Q: What chemical problem does this site pose for a binder?

A: The target, an ABC transporter permease from the Bacillus cereus group (possibly just one domain of it), presents a strand whose backbone needs hydrogen-bond partners, flanked by a mix of hydrophobic and polar side chains. A binder has to satisfy that backbone while fitting the uneven surface around it. All structures here are computed, so every effect on binding is a prediction rather than a measurement.

Q: The target sequence is MEHEEYFHIHSNQKSNSLPREKPMSIESKHDCLEEVNPKIPFCCTVNVPHGFQYVPNETHKIAYNLDCISVVEEKCRKIIQVDGCGPVEVTLNLLKVVGCIPYITNATVEGQCGSNCECNPHGKHSISVCCSGSICVNNVLKCSIECLPHYEIDCHHVVISDFTVKQLQEQGCQMLRFTGIIEFKHIPHG

The starting minibinder, 63 residues long, is MEKTRVYELKYKGKKMYLMDFGTDEISIEELILLFALAYAFLFNNDDDDDIDVDDIEIIEYDR

Predicted structure:
Amino acid sequence: MEHEEYFHIHSNQKSNSLPREKPMSIESKHDCLEEVNPKIPFCCTVNVPHGFQYVPNETHKIAYNLDCISVVEEKCRKIIQVDGCGPVEVTLNLLKVVGCIPYITNATVEGQCGSNCECNPHGKHSISVCCSGSICVNNVLKCSIECLPHYEIDCHHVVISDFTVKQLQEQGCQMLRFTGIIEFKHIPHG
Amino acid sequence: MEKTRVYELKYKGKKMYLMDFGTDEISIEELILLFALAYAFLFNNDDDDDIDVDDIEIIEYDR
Repeated sequence: MEHEEYFHIHSNQKSNSLPREKPMSIESKHDCLEEVNPKIPFCCTVNVPHGFQYVPNETHKIAYNLDCISVVEEKCRKIIQVDGCGPVEVTLNLLKVVGCIPYITNATVEGQCGSNCECNPHGKHSISVCCSGSICVNNVLKCSIECLPHYEIDCHHVVISDFTVKQLQEQGCQMLRFTGIIEFKHIPHG
Repeated sequence: MEKTRVYELKYKGKKMYLMDFGTDEISIEELILLFALAYAFLFNNDDDDDIDVDDIEIIEYDR
């Protein structure tokens, strides 16, 4: 029962339980509370079958789909200090990306005994362990007083970096933890 | 640092990407296999026939 706590530590990176279904008044703008952040870390954990070990030198691949994210524009208000005028409310334009990015990745593990596998009874036996998930995205990419530039998301605008796999061991259970950062690139200046 | 390659697979009106972090040369056969497995996971495949390799369009993007 208590083992799921480790599981939740890596899945908790959002604190957005506030703005879900409340209908917004048209005359009340959101305060500009969100900071520009084009980088979203993600994590995925999978068990390693008994008798297998991770092969640390293997290259990694990750597949993903971009159909479930959108670029949206929002307005928010901010109070700024203006010389000679004091505090002034301005409306900022936010370029945001919202939605989900489903993904799947894998790593190779090898069996030390090999004899338990009918495919290769006497040598090392390699198998893939797969880990899949969905990255929730609700991020501000740009904030501007002026009109926002056009931004479309395609393969050139999404980069996965710092993608690593680490072996974890807890009480005789072996797991792999995949971590990475999704970054939205080529955000127009201005 | 090694180059990261991005492959785009189009199949039956759906599109997905595969990012490869290695310096190696992924074979076309391996790429198709990986895309077929990812396609099943990402789209909850609707149980059509096996993937028709001739219908797969693969585009490699320079990173």

How do they meet?

A: The binder's second strand runs along the target's, with binder Y17, M19 and F21 pairing backbone to backbone with target Y64, I62 and H60. The binder's first helix lies alongside, its L34 against target K61 and its L42 on a patch around target A63 and Y103.

Q: What does L34->A in that helix do?

A: It is predicted to be tolerated. Leucine rests on target K61, whereas alanine hardly reaches it, suggesting that this contact contributes little. The starting design remains the current lead.

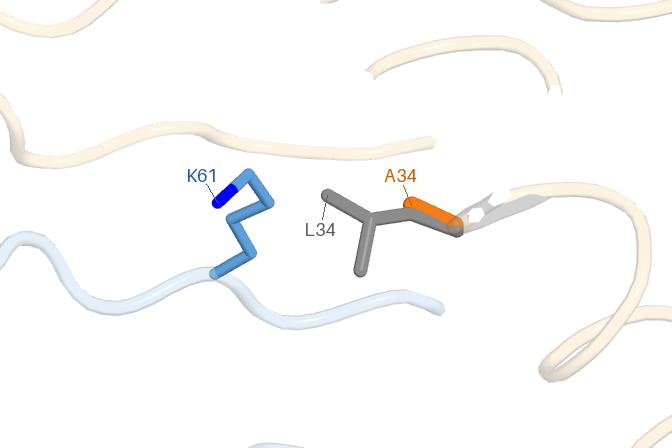
L34->A beside target K61, with the old binder overlaid on the new pose, the old side chain gray, the new one orange and target residues blue. The close-ups each come from a single predicted structure, whose polar contacts are dashed; the description keeps to bonds found in a majority of the models.

Q: And F21->Y, in the binder's second strand?

A: Predicted binding is about the same, so F21 stays. Both rings touch target F163 and keep the backbone pairing with H60. Tyrosine gives up packing on target I62 and I160 but touches H60 and hydrogen-bonds to the I160 backbone, apparently an even trade.

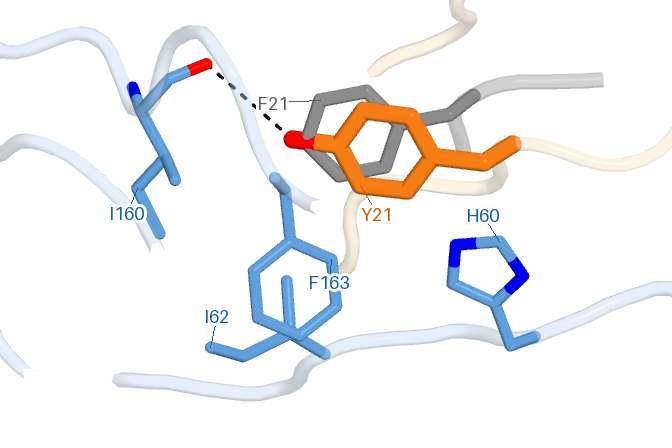
F21->Y with target H60, I62, I160 and F163.

Q: What about D20->E, next door?

A: The prediction shows no real difference. The longer side chain keeps its negative charge and leans on target T59 instead of K61. Neither acid forms a salt bridge here, and D20 is retained.

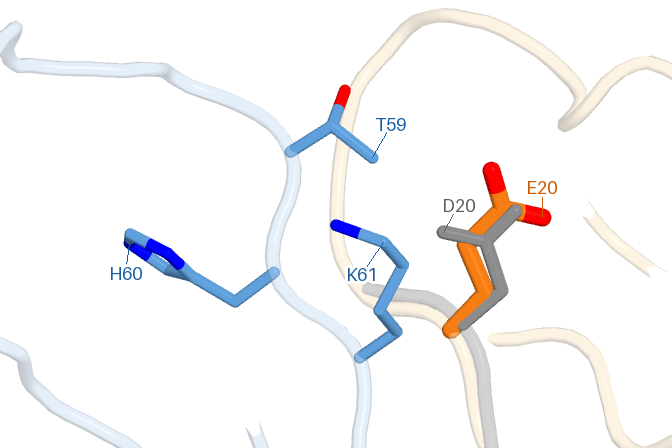
D20->E near target T59, H60 and K61.

Q: How does Y17->F, in the same strand, fare?

A: It comes out level in the prediction. Phenylalanine preserves the backbone pairing with target Y64 and the packing on Y64, L66 and C155, so the hydroxyl seems dispensable. The current lead keeps tyrosine.

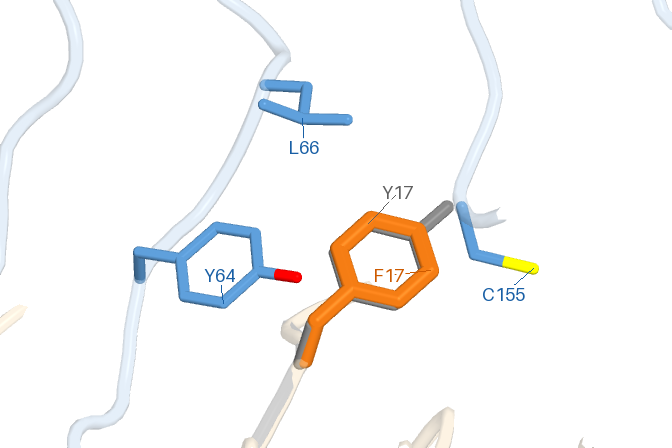
Y17->F with target Y64, L66 and C155, the old binder overlaid on the new pose.

Q: What happens with D24->S, in a binder loop?

A: This change is predicted to be neutral and is not kept. It removes a charge, but neither residue makes lasting contact with the target.

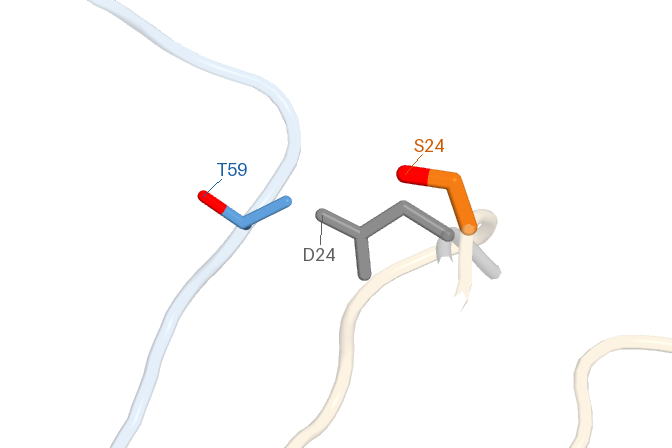
D24->S with target T59.

Q: Back in the strand, what does L18->I do?

A: It is predicted to boost binding, and this variant becomes the current lead. Leucine lies against target K61, while isoleucine sits on A63. Elsewhere, binder E30 gains a salt bridge with K61 and binder L37 meets target C130. Isoleucine branches at its beta carbon, which suits strands, and its shape may let the neighboring helix settle more closely.

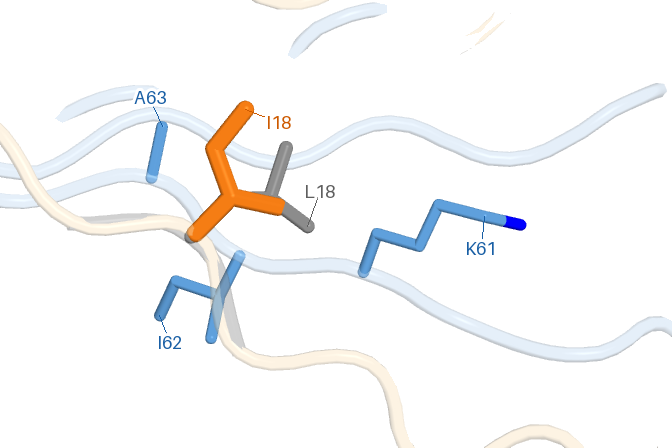
L18->I with target K61, I62 and A63.

Q: And L42->S, in the helix?

A: That is predicted to diminish binding, so leucine stays. L42 covers target A63, Y64, P102 and Y103, whereas the small, polar serine only grazes N65. Binder L34 picks up some packing, but the salt bridge from binder E30 disappears. Uncovering a largely hydrophobic patch is the likely cost.

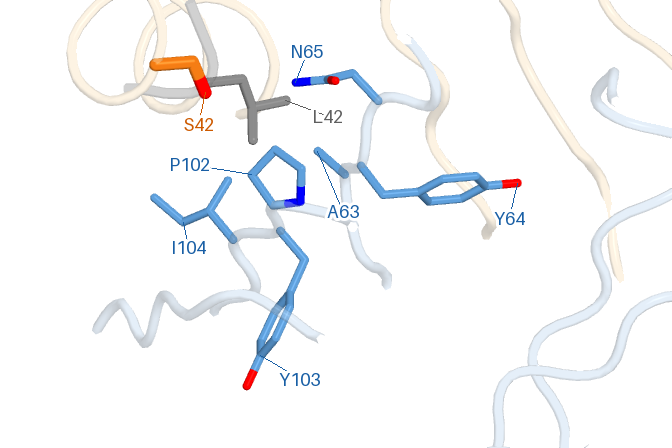
L42->S with target A63, Y64, N65, P102, Y103 and I104.

Q: What of R63->K, at the binder's C terminus?

A: Predicted binding is essentially unchanged. One positive side chain replaces another, and neither holds a steady contact with the target. R63 remains.

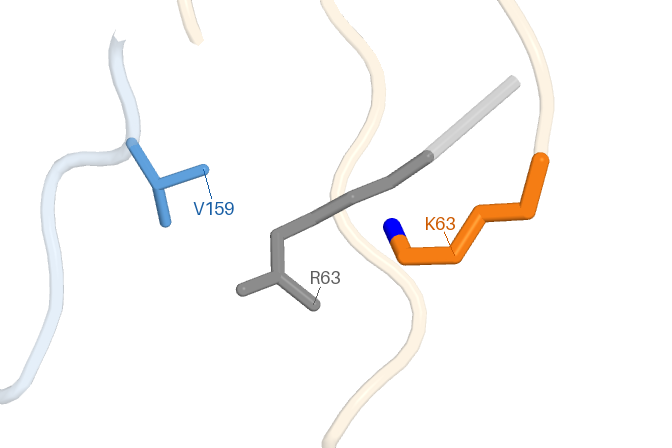
R63->K with target V159.

Q: How does L34->Y turn out?

A: It comes out ahead in the prediction and joins I18 in the current lead. Where leucine touches only target K61, tyrosine packs on K61 and A63 and hydrogen-bonds to the backbones of K61 and I104. It spans neighboring target strands, which plausibly anchors the helix better.

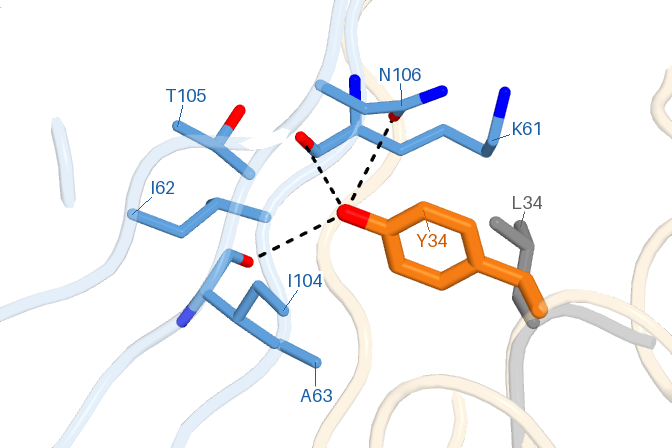
L34->Y with target K61, I62, A63, I104, T105 and N106.

Q: Then what does Y34->F do?

A: It is predicted to be tolerated. Without the hydroxyl those hydrogen bonds vanish, but the ring lies against target K61, I62, A63 and N106. Wider packing may compensate, so the bonds do not look essential. The current lead keeps Y34.

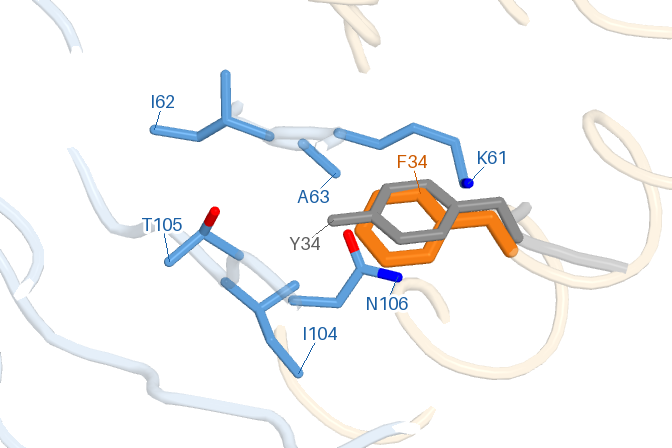
Y34->F with target K61, I62, A63, I104, T105 and N106.

Q: What about F21->Q, in the strand?

A: This change is predicted to be advantageous, and it is carried forward. Phenylalanine packs on target H60, I62, I160 and F163, while glutamine retains only the backbone pairing with H60. Binder M19 shifts away from target Y64 and V159 onto I62 and F163. Removing the ring may let methionine fill that hydrophobic spot more comfortably, though the contacts alone do not clearly explain the gain.

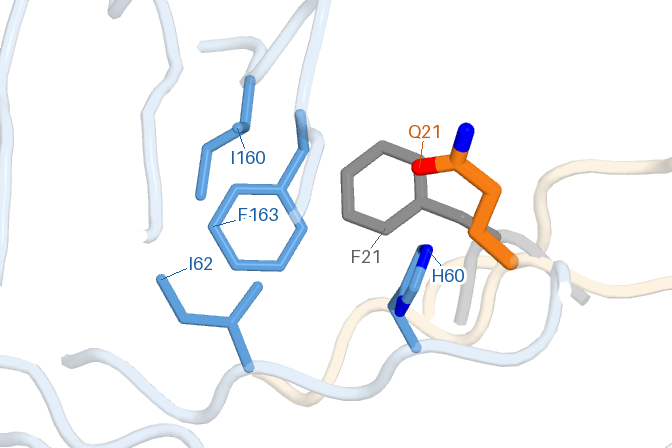
F21->Q with target H60, I62, I160 and F163.

Q: And M19->L, two positions back?

A: The variant ties with the current lead in the prediction, and methionine stays. Leucine makes the same backbone pairing with target I62 and the same packing on I62, I160 and F163, while binder Q21 adds a hydrogen bond to the F163 backbone. Either hydrophobic side chain appears to fit.

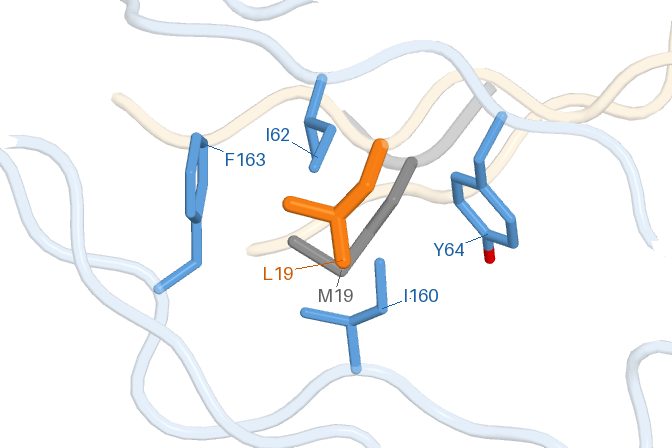
M19->L with target I62, Y64, I160 and F163.

Q: What does E2->Y do, near the binder's N terminus?

A: It has no clear predicted effect. Glutamate has no stable partner on the target, whereas tyrosine reaches N57, and binder Q21 gains a hydrogen bond to target H60. These peripheral additions seem to matter little, and E2 stays.

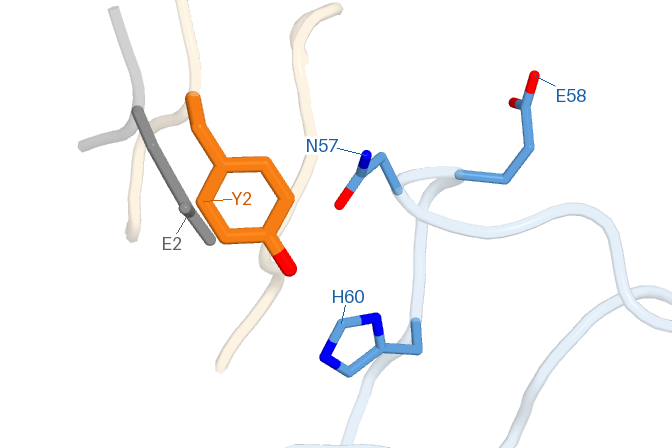
E2->Y with target N57, E58 and H60.

Q: How about I26->M, in the loop before the helix?

A: Predicted binding holds steady, and I26 is retained. Both residues rest against target K61, whose long hydrocarbon stem can accept either. Binder L42 gains a backbone hydrogen bond to target N65, while binder Y34 loses its bond to I104.

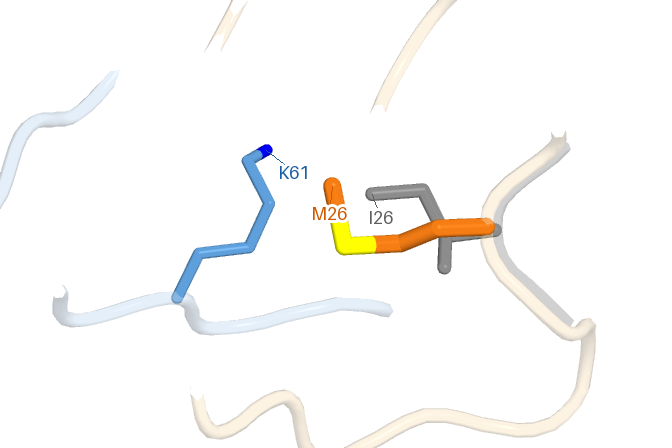
I26->M beside target K61.

Q: What happens with Y34->N?

A: It is predicted to be tolerated, though not adopted. In the current lead, tyrosine touches target K61, A63 and N106 and bonds to the I104 backbone. Asparagine keeps the K61 contact and hydrogen-bonds to N106, so a ring is not required. Tyrosine, phenylalanine and asparagine all reach the strand carrying N106, which leucine and alanine do not, and that may be what counts.

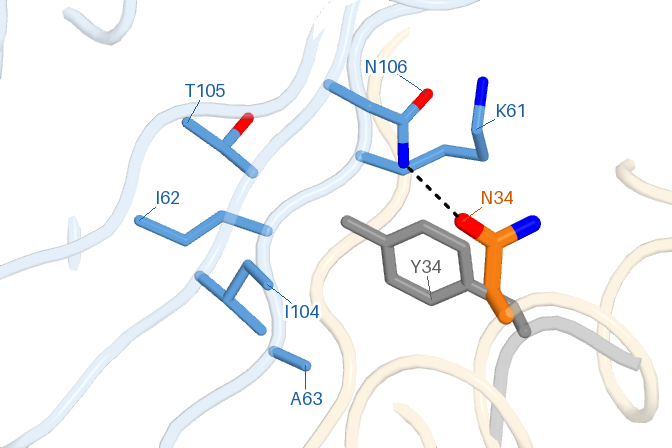
Y34->N with target K61, I62, A63, I104, T105 and N106.

Q: And L42->W?

A: It comes out even in the prediction, so L42 remains. Tryptophan covers leucine's patch of target A63, Y64, P102 and Y103 and extends to N65 and I104. Taken with the serine variant, this suggests that the patch needs hydrophobic cover and that leucine already supplies enough.

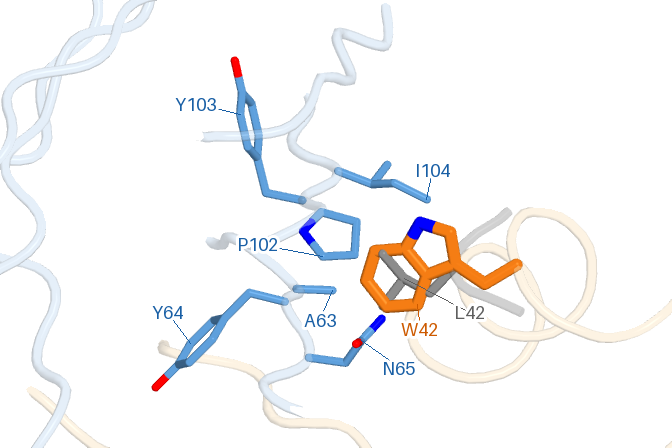
L42->W with target A63, Y64, N65, P102, Y103 and I104.

Q: What does Q21->V do?

A: It is predicted to be severely damaging, and Q21 stays. Valine loses the backbone pairing with target H60 and only brushes T59, H60 and K61. The strand also slips out of register: binder I18 now pairs with target Y64 in place of binder Y17, which loses its packing on Y64 and L66. Valine usually suits strands, but its beta branch may fit poorly here, since phenylalanine, tyrosine and glutamine all lack that branch and keep the pairing.

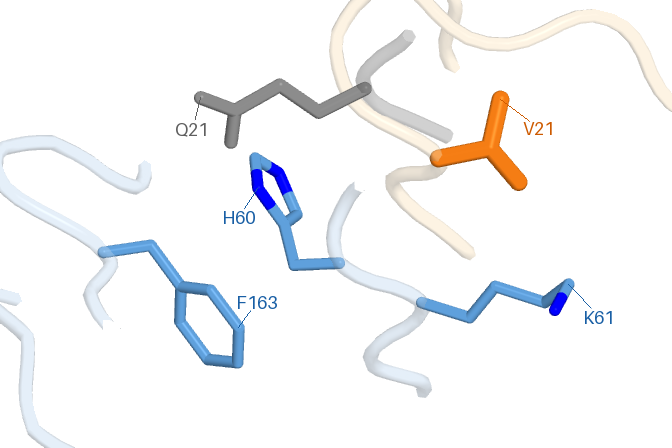
Q21->V with target H60, K61 and F163.

Q: What about E2->L?

A: Predicted binding is much as before, and the change is not kept. Leucine, like glutamate, finds no steady contact with the target, so its added hydrophobicity has nothing obvious to act on.

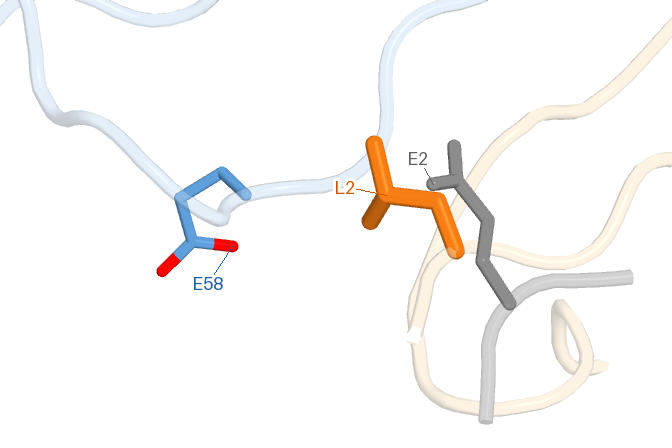
E2->L with target E58.

Q: Which design is best overall?

A: The one carrying L18->I, L34->Y and F21->Q. It is predicted to bind far better than the start, with a confidently modeled interface. Its sequence is MEKTRVYELKYKGKKMYIMDQGTDEISIEELILYFALAYAFLFNNDDDDDIDVDDIEIIEYDR

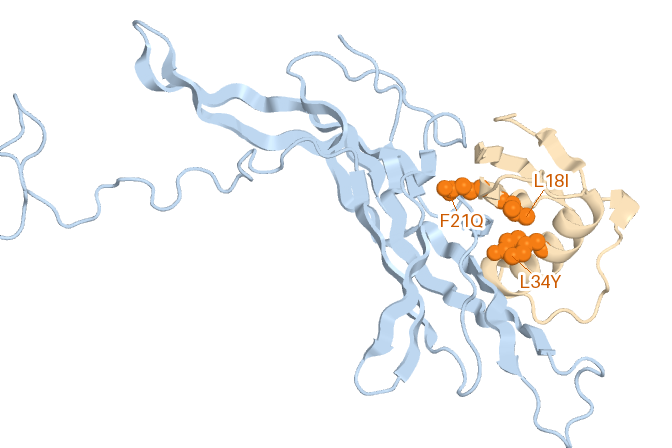
The final complex, with the target pale blue, the binder pale orange and the side chains that differ from the start as orange spheres.

Q: What does this target want from a binder?

A: The predictions favor a strand held in register, with binder positions 17, 19 and 21 paired to target Y64, I62 and H60. Position 17 does well with an aromatic ring, 18 with isoleucine over target A63, and 19 with methionine or leucine against target I62, I160 and F163. At 21, glutamine is preferred to phenylalanine.

On the helix, they favor tyrosine, phenylalanine or asparagine at 34, reaching from target K61 toward N106, and a sizable hydrophobic residue at 42 over target A63, Y64, P102 and Y103. A salt bridge from binder E30 to target K61 accompanies this arrangement, though no variant isolates its value. The changes at binder positions 2, 20, 24, 26 and 63 make little predicted difference. What the predictions warn against is a small polar residue like serine at 42 and, above all, valine at 21, which comes with a slipped strand.